# Nanobody substitutions against a Gallaecimonas STAS domain

A lone tryptophan stands out among the leucines and scattered charged residues of this site on a STAS domain-containing protein from Gallaecimonas. The binder is a nanobody, numbered sequentially along its chain. All structures and binding outcomes here are predictions, with no affinity measurements behind them.

Target: MSLDIRWQSPELQLAGTLDRNTVPGLWQRRASFVGLKTLAVNGLDKVDTAGLAVLLDLCERYPEVRVTGASERLKKLAELGDLEDILPIEHS

Starting nanobody: EVQLVESGGGLVQPGGSLRLSCAASGRTDIPAIMAWFRQAPGQEREFVAGIILIPGVKLYADSVRGRFTNSRDNSKNTLYLQMNSLRAEDTAVYYCAAIKFGGSLDFLEAEAYDYWGQGTLVTVSS

Here is the predicted structure of the unmutated complex.
């Protein structure tokens, strides 16, 4: 299980698995994405509660960010959990 | 092993208020999510309110939004539920629950929760 992190300012692309085992690598870098505007998550196959925590932390840290490519499951979770204000999913 | 102990339930008139507490004790990992569920007689447990502990996001079921306030005291490992403007329909056993770090993302589903308290009864009666 692995996570691929690609930072091409102002876009951060995440692919693979975002879970308790892969989160530490992203967490350590969370302040390094200066100017982050697009958090592209279409490549994520798996997200757990540790993964959700780091995504929310990034959105709080970079208030202009929009989340693109969210899975239907993540979109539904955000709606049911009333997370839309803090997980700014882009409609496309 | 994490132990969750609820307190603060009781009998209250409609329009009244109660404050529930959930003390978390035991060792090891900080949970990812702490939440309140409730169960009325003959019904399944339903999500009431919760906190995603990092970064501290508060969540509410539509039926309680604006009336209930969820909060946490980090220094005492205690989750609180302030219940205002209580209605007869709020009568239920209220449970504190937690999802472990790296646990399920389905935090609205009771089946996702790893730890449960014993419950505390809230009765709203005229």
């Amino acid at each position: 299980m692995s996570l691929d992190i690609r930072w091409q300012s102002p876009e951060l692309q995440l692919a693979g698995t975002l879970d308790r085992n892969t989160v530490p690598g992203l967490w350590q870098r969370r302040a390094s994405f200066v100017g982050l505007k697009t958090l592209a998550v279409n490549g994520l196959d798996k997200v757990d509660t540790a993964g959700l925590a780091v995504l929310l932390d990034l959105c709080e840290r970079y208030p202009e960010v929009r989340v693109t490519g969210a899975s239907e499951r993540l979109k539904k979770l955000a709606e049911l959990g009333d997370l839309e204000d803090i997980l700014p999913i882009e409609h496309s | 092993e994490v132990q969750l102990v609820e307190s603060g339930g009781g009998l209250v008139q409609p329009g009244g208020s109660l404050r529930l507490s959930c003390a978390a004790s035991g060792r090891t990992d900080i949970p990812a999510i702490m939440a309140w569920f409730r169960q009325a007689p003959g019904q399944e447990r339903e999500f009431v309110a919760g906190i995603i502990l990092i970064p501290g996001v508060k969540l509410y079921a539509d039926s309680v939004r604006g009336r209930f306030t969820n909060s946490r005291d980090n220094s005492k490992n205690t989750l609180y539920l302030q219940m205002n403007s209580l209605r007869a329909e709020d009568t239920a056993v209220y449970y504190c629950a937690a999802i472990k770090f790296g646990g399920s993302l389905d935090f609205l589903e009771a089946e996702a929760y790893d730890y449960w308290g014993q419950g505390t009864l809230v009765t709203v009666s005229s």

The nanobody's CDR2 initially lies against target Ala53, Leu56, Leu83 and Ile86, while CDR3 runs past target Arg20 and Thr49 toward Arg73, Leu77 and Leu80. Each design alters the running best, at first this starting nanobody.

## Gly103Ala

Taken on its own, Gly103Ala appears to disfavor predicted binding. This CDR3 glycine hydrogen-bonds through its backbone to target Thr49. Alanine keeps only the backbone-to-backbone bond, the pose shifts, and CDR2 loses its packing on target Leu83 and Ile86 despite gains elsewhere. The methyl group may crowd a close approach.

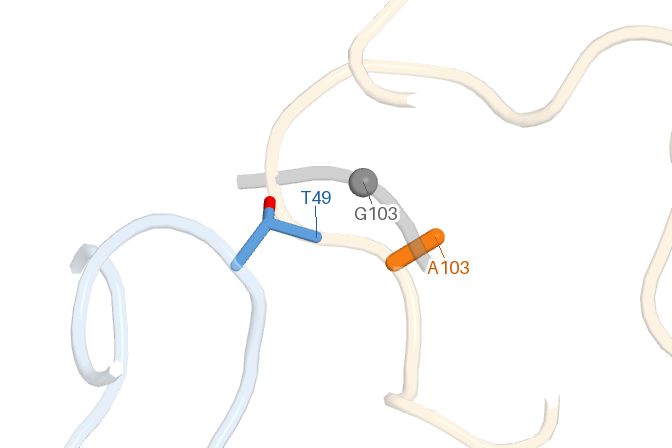
Gly103Ala beside target Thr49, with the old side chain gray, the new one orange and target residues blue. Only one of the repeated predictions is pictured each time, with dashes for its possible hydrogen bonds; only those that persist from model to model count as bonds in the text.

## Val57Ser

For the Val57Ser variant, binding is expected to be weaker than the running best's. The CDR2 valine packs against target Ile86, and with serine no reliable pose emerges. In this background, that hydrophobic contact may be hard to spare.

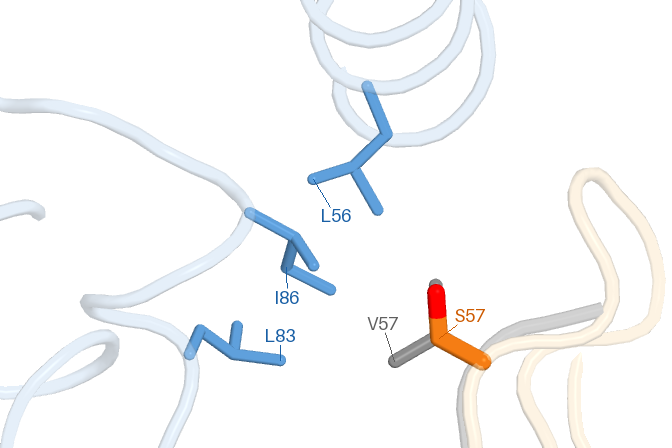
Val57Ser laid onto the earlier pose, with target Leu56, Leu83 and Ile86.

## Leu59Ile/Gly102Leu

The Leu59Ile/Gly102Leu variant is predicted to show far weaker binding than the running best. Beforehand, CDR2 Leu59 rests on target Leu83 and the backbone of CDR3 Gly102 bonds to target Thr49. The variant cannot be placed with confidence. A bulky replacement for glycine could clash, but the two substitutions are not separated here.

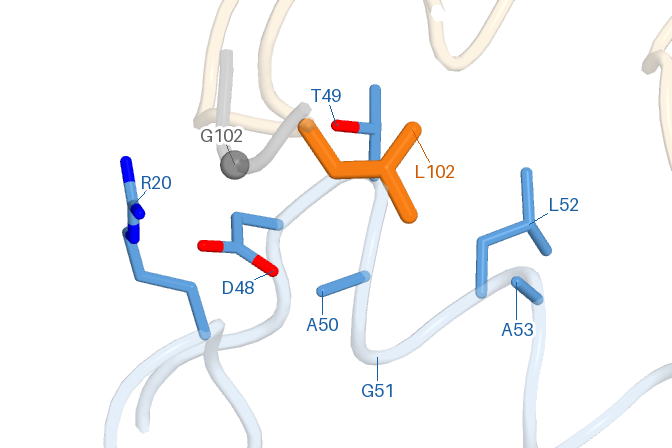
Gly102Leu laid onto the earlier pose, with target Arg20 and Asp48 through Ala53.

## Leu59Ile/Phe101Asp/Leu105Ile

Introduce Leu59Ile/Phe101Asp/Leu105Ile and the prediction is a large improvement in binding. In CDR3, Phe101 packed on target Arg20 and Ala50; aspartate keeps the backbone hydrogen bond to Arg20 and trades the packing for a salt bridge with it. Ile105 retains target Asp48, Thr49, Leu52 and Leu77, exchanging Val47 for Arg73.

Binder Ile59 still meets target Leu83, and framework Tyr60 gains a backbone hydrogen bond to target Asp82. Charge pairing is a plausible contributor, though no substitution can take sole credit. All three carry forward.

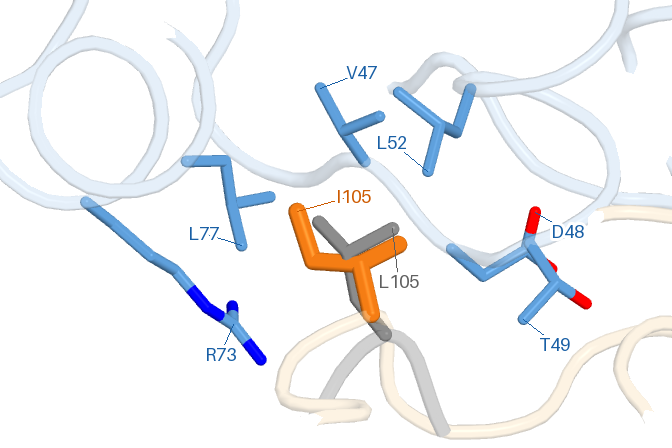
Leu105Ile with target Val47, Asp48, Thr49, Leu52, Arg73 and Leu77.

## Ser104Asp

My prediction is that Ser104Asp greatly weakens binding. The CDR3 serine only grazes target Thr49 and Arg73. Aspartate forms a salt bridge with Arg73, but the pose moves and CDR2 exchanges its contacts on target Ala53, Leu56 and Ile86 for others. The new charge pair may pull the binder out of a better fit.

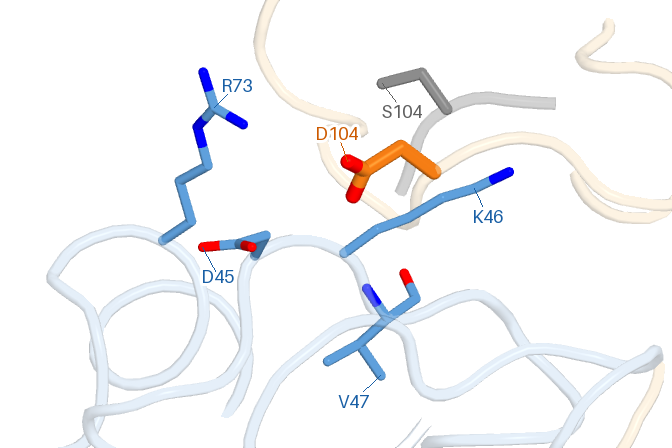
Ser104Asp, the old binder laid onto the new pose, with target Asp45, Lys46, Val47 and Arg73.

## Gly102Ala

By itself, Gly102Ala appears to disfavor predicted binding strongly. Glycine's backbone bonds to target Thr49, whereas the alanine variant has no dependable pose. Even a methyl group seems too much, perhaps because space is tight or the loop needs backbone angles that favor glycine.

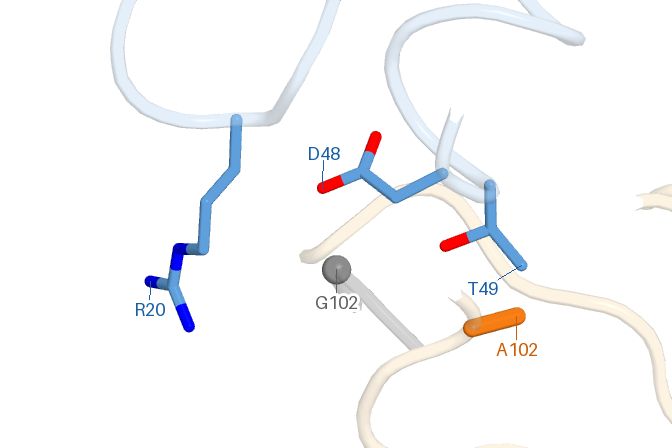
Gly102Ala laid onto the earlier pose, with target Arg20, Asp48 and Thr49.

## Ile52His/Gly102Ser

For Ile52His/Gly102Ser, binding is expected to be much weaker than the running best's. CDR2 Ile52 had packed on target Leu56 and Gly102 had bonded to target Thr49; the new arrangement is uncertain. Polar histidine may suit a leucine surface poorly, but losing the glycine could account for the result alone.

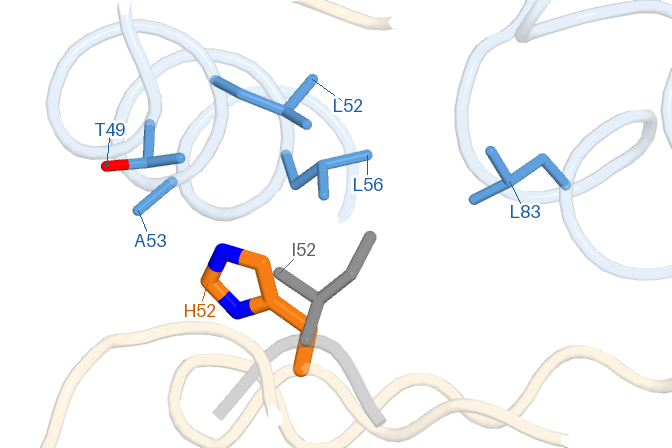
Ile52His laid onto the earlier pose, with target Thr49, Leu52, Ala53, Leu56 and Leu83.

## Ile52Met/Asp101Ser/Leu108Phe

The Ile52Met/Asp101Ser/Leu108Phe variant is predicted to bind more weakly than the running best. Methionine adds target Leu52 to the Leu56 contact, and phenylalanine in CDR3 adds target Gly81 to Leu80. Serine, however, loses both the salt bridge and the hydrogen bond to target Arg20. Binder contacts with target Ala53, Asp82 and Leu83 also go. The added packing apparently fails to cover these losses.

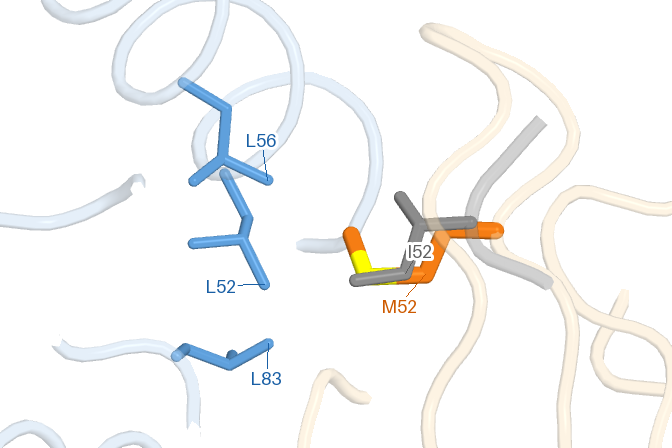
Ile52Met with target Leu52, Leu56 and Leu83.

## Ile105Val/Phe107Tyr/Leu108Ala

Introduce Ile105Val/Phe107Tyr/Leu108Ala in CDR3 and you get a predicted decline in binding. The shorter valine no longer reaches target Arg73, and alanine lets go of target Leu80. Tyrosine also leaves Leu80, but keeps packing on target Leu77 and Leu83 and hydrogen-bonds to the Leu77 and Gly81 backbone. Binder Tyr60 loses its bond to target Asp82. The new hydrogen bonds do not rescue the combination, and individual costs remain unresolved.

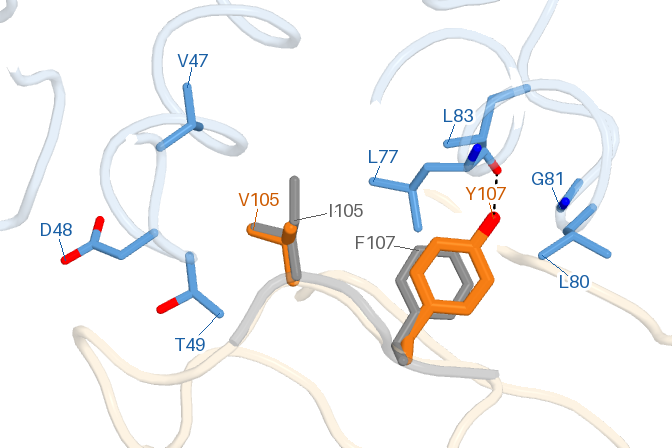
Ile105Val and Phe107Tyr with target Val47, Asp48, Thr49, Leu77, Leu80, Gly81 and Leu83.

## Ile59Val

I expect Ile59Val to weaken binding sharply. Isoleucine packs on target Leu83, while valine contacts target Leu80 instead. Both leucine and isoleucine reach Leu83 from this position, so valine may simply be a carbon too short.

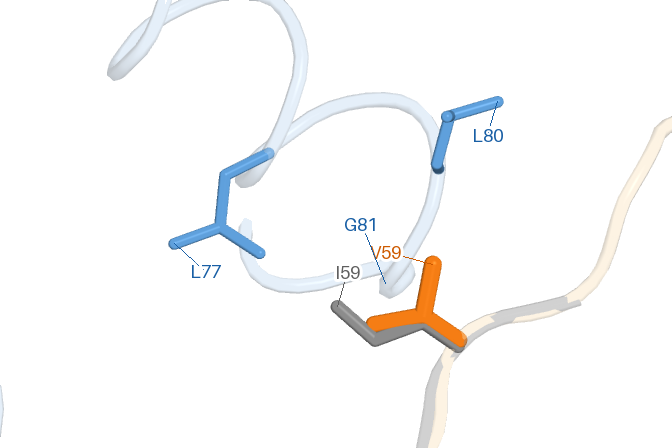
Ile59Val, the old binder laid onto the new pose, with target Leu77, Leu80 and Gly81.

## Gly102Asn

Taken alone, Gly102Asn appears to work heavily against predicted binding. The glycine's bond to target Thr49 gives way to an unresolved pose. Asparagine can often adopt glycine-like backbone angles, so lack of room seems the likelier explanation, consistent with the leucine, alanine and serine variants.

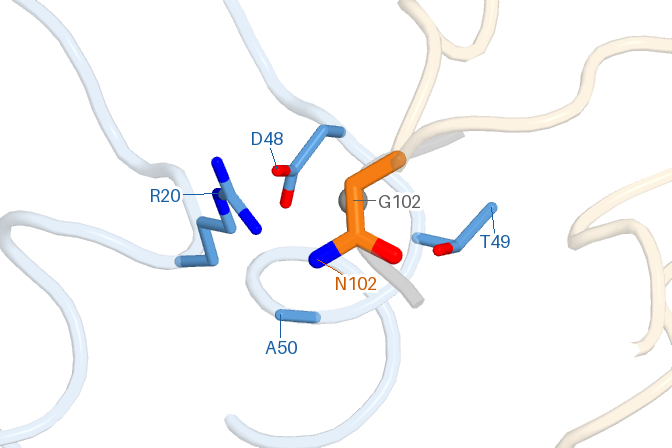
Gly102Asn with target Arg20, Asp48, Thr49 and Ala50.

## Leu108Gly

For the Leu108Gly variant, binding is expected to be stronger than the running best's. Leucine packed on target Leu80, which glycine hardly reaches, and binder framework Phe47 now packs there instead. Binder Val57 gains target Leu56 and binder Arg65 gains target Asp82, although Ile105 loses target Thr49 and Arg73.

Removing the side chain may let the framework settle closer. The earlier alanine came with other substitutions, so it does not test that idea cleanly. Gly108 carries forward.

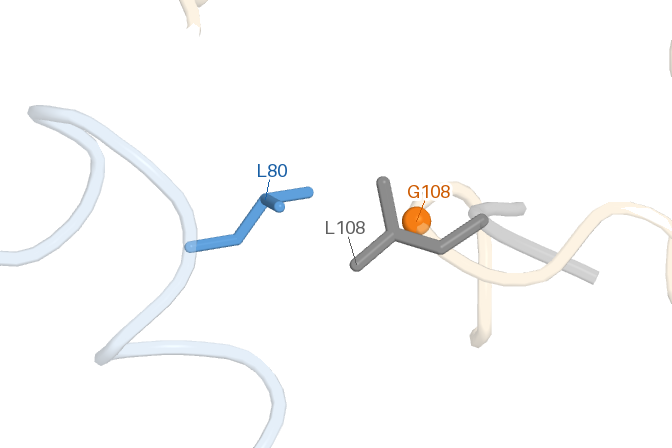
Leu108Gly beside target Leu80.

## Val57Ser/Lys58Thr

The Val57Ser/Lys58Thr variant is predicted to show stronger binding than the running best. Serine largely gives up valine's packing on target Leu56 and Ile86, and threonine, like lysine, only brushes target Asp82 and Ile86. The gains are next door: binder Ile59 picks up target Ile86, and Tyr60 packs on target Asp82.

Val57Ser alone was unfavorable in the starting nanobody. Either Thr58 or the intervening substitutions may explain the difference, perhaps by letting Ile59 cover the contact valine leaves. Both substitutions carry forward.

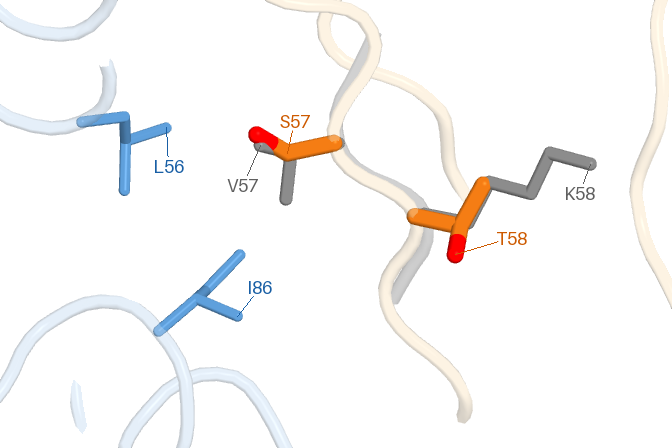
Val57Ser and Lys58Thr with target Leu56 and Ile86.

## Ile105Leu

Introduce Ile105Leu and the modelled result is a steep decline in binding. Isoleucine nestles against target Val47, Asp48, Leu52 and Leu77; restoring leucine leaves no convincing pose. Leucine occupied this pocket in the starting design, so the preference for isoleucine's branching may depend on the surrounding substitutions.

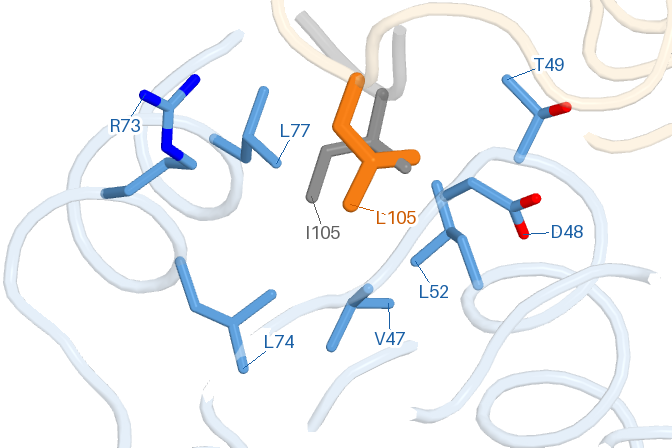
Ile105Leu with target Val47, Asp48, Thr49, Leu52, Arg73, Leu74 and Leu77.

## Ile52Leu/Asp101Met

My prediction is that Ile52Leu/Asp101Met weakens binding substantially. Leucine preserves the packing on target Leu52 and Leu56. Methionine packs on target Ala50 but forfeits both interactions with target Arg20, and binder Tyr60 stops packing on target Asp82. The lost charge pair is the likelier cause, as with Ser101, though neither design isolates it.

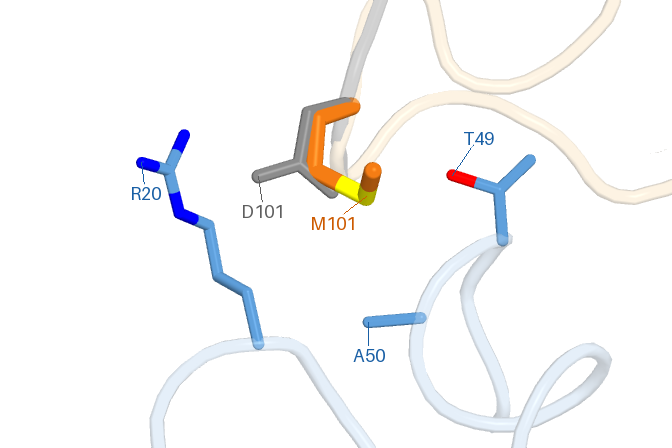
Asp101Met with target Arg20, Thr49 and Ala50.

## Asp106Gly

On its own, Asp106Gly appears to be a major setback for predicted binding. This CDR3 aspartate forms a salt bridge with target Arg73, and the glycine variant has no trustworthy pose. Glycine removes the charge and may also loosen the loop.

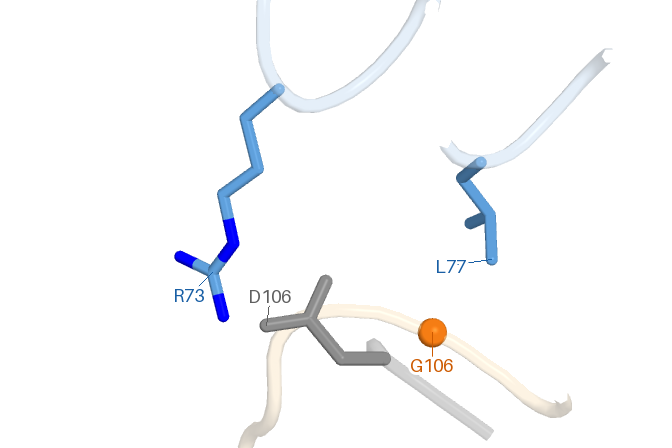
Asp106Gly laid onto the earlier pose, with target Arg73 and Leu77.

## The final design and what the target wants

The best design overall carries Val57Ser/Lys58Thr/Leu59Ile/Phe101Asp/Leu105Ile/Leu108Gly. It has a confidently modelled interface and is predicted to bind far better than the start.

Final nanobody: EVQLVESGGGLVQPGGSLRLSCAASGRTDIPAIMAWFRQAPGQEREFVAGIILIPGSTIYADSVRGRFTNSRDNSKNTLYLQMNSLRAEDTAVYYCAAIKDGGSIDFGEAEAYDYWGQGTLVTVSS

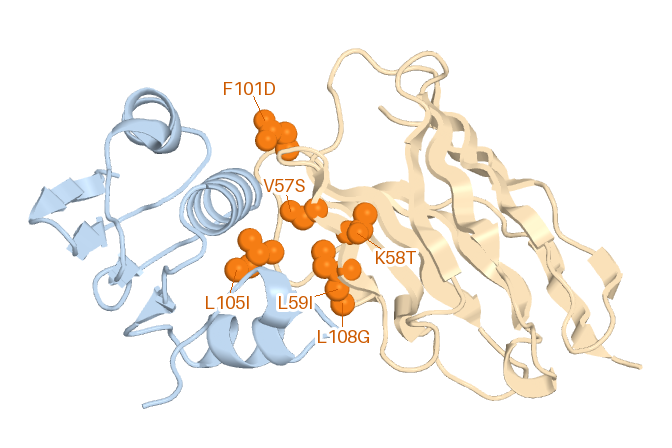
The final complex, with the target pale blue, the binder pale orange and side chains that differ from the start as orange spheres.

The predictions favor a CDR3 with aspartates at 101 and 106, paired with target Arg20 and Arg73. Between them, glycines at 102 and 103 let the backbone hydrogen-bond to target Thr49. Binder Ile105 fills the pocket by target Val47, Leu52 and Leu77, while Phe107 covers target Leu52, Leu77, Leu80 and Leu83. Glycine is favored at binder position 108, with framework Phe47 meeting target Leu80.

In CDR2, the favored design places Ile59 on target Leu83 and Ile86, Ile52 on target Leu52 and Leu56, and Ile54 on target Trp27. Binder Tyr60 bonds to target Asp82, and Ser57 is favored only in the later background, alongside Thr58.

The predictions argue against side chains at binder positions 102 and 103, an extra aspartate at 104, valine at 59, a return to leucine at 105, and giving up either arginine salt bridge.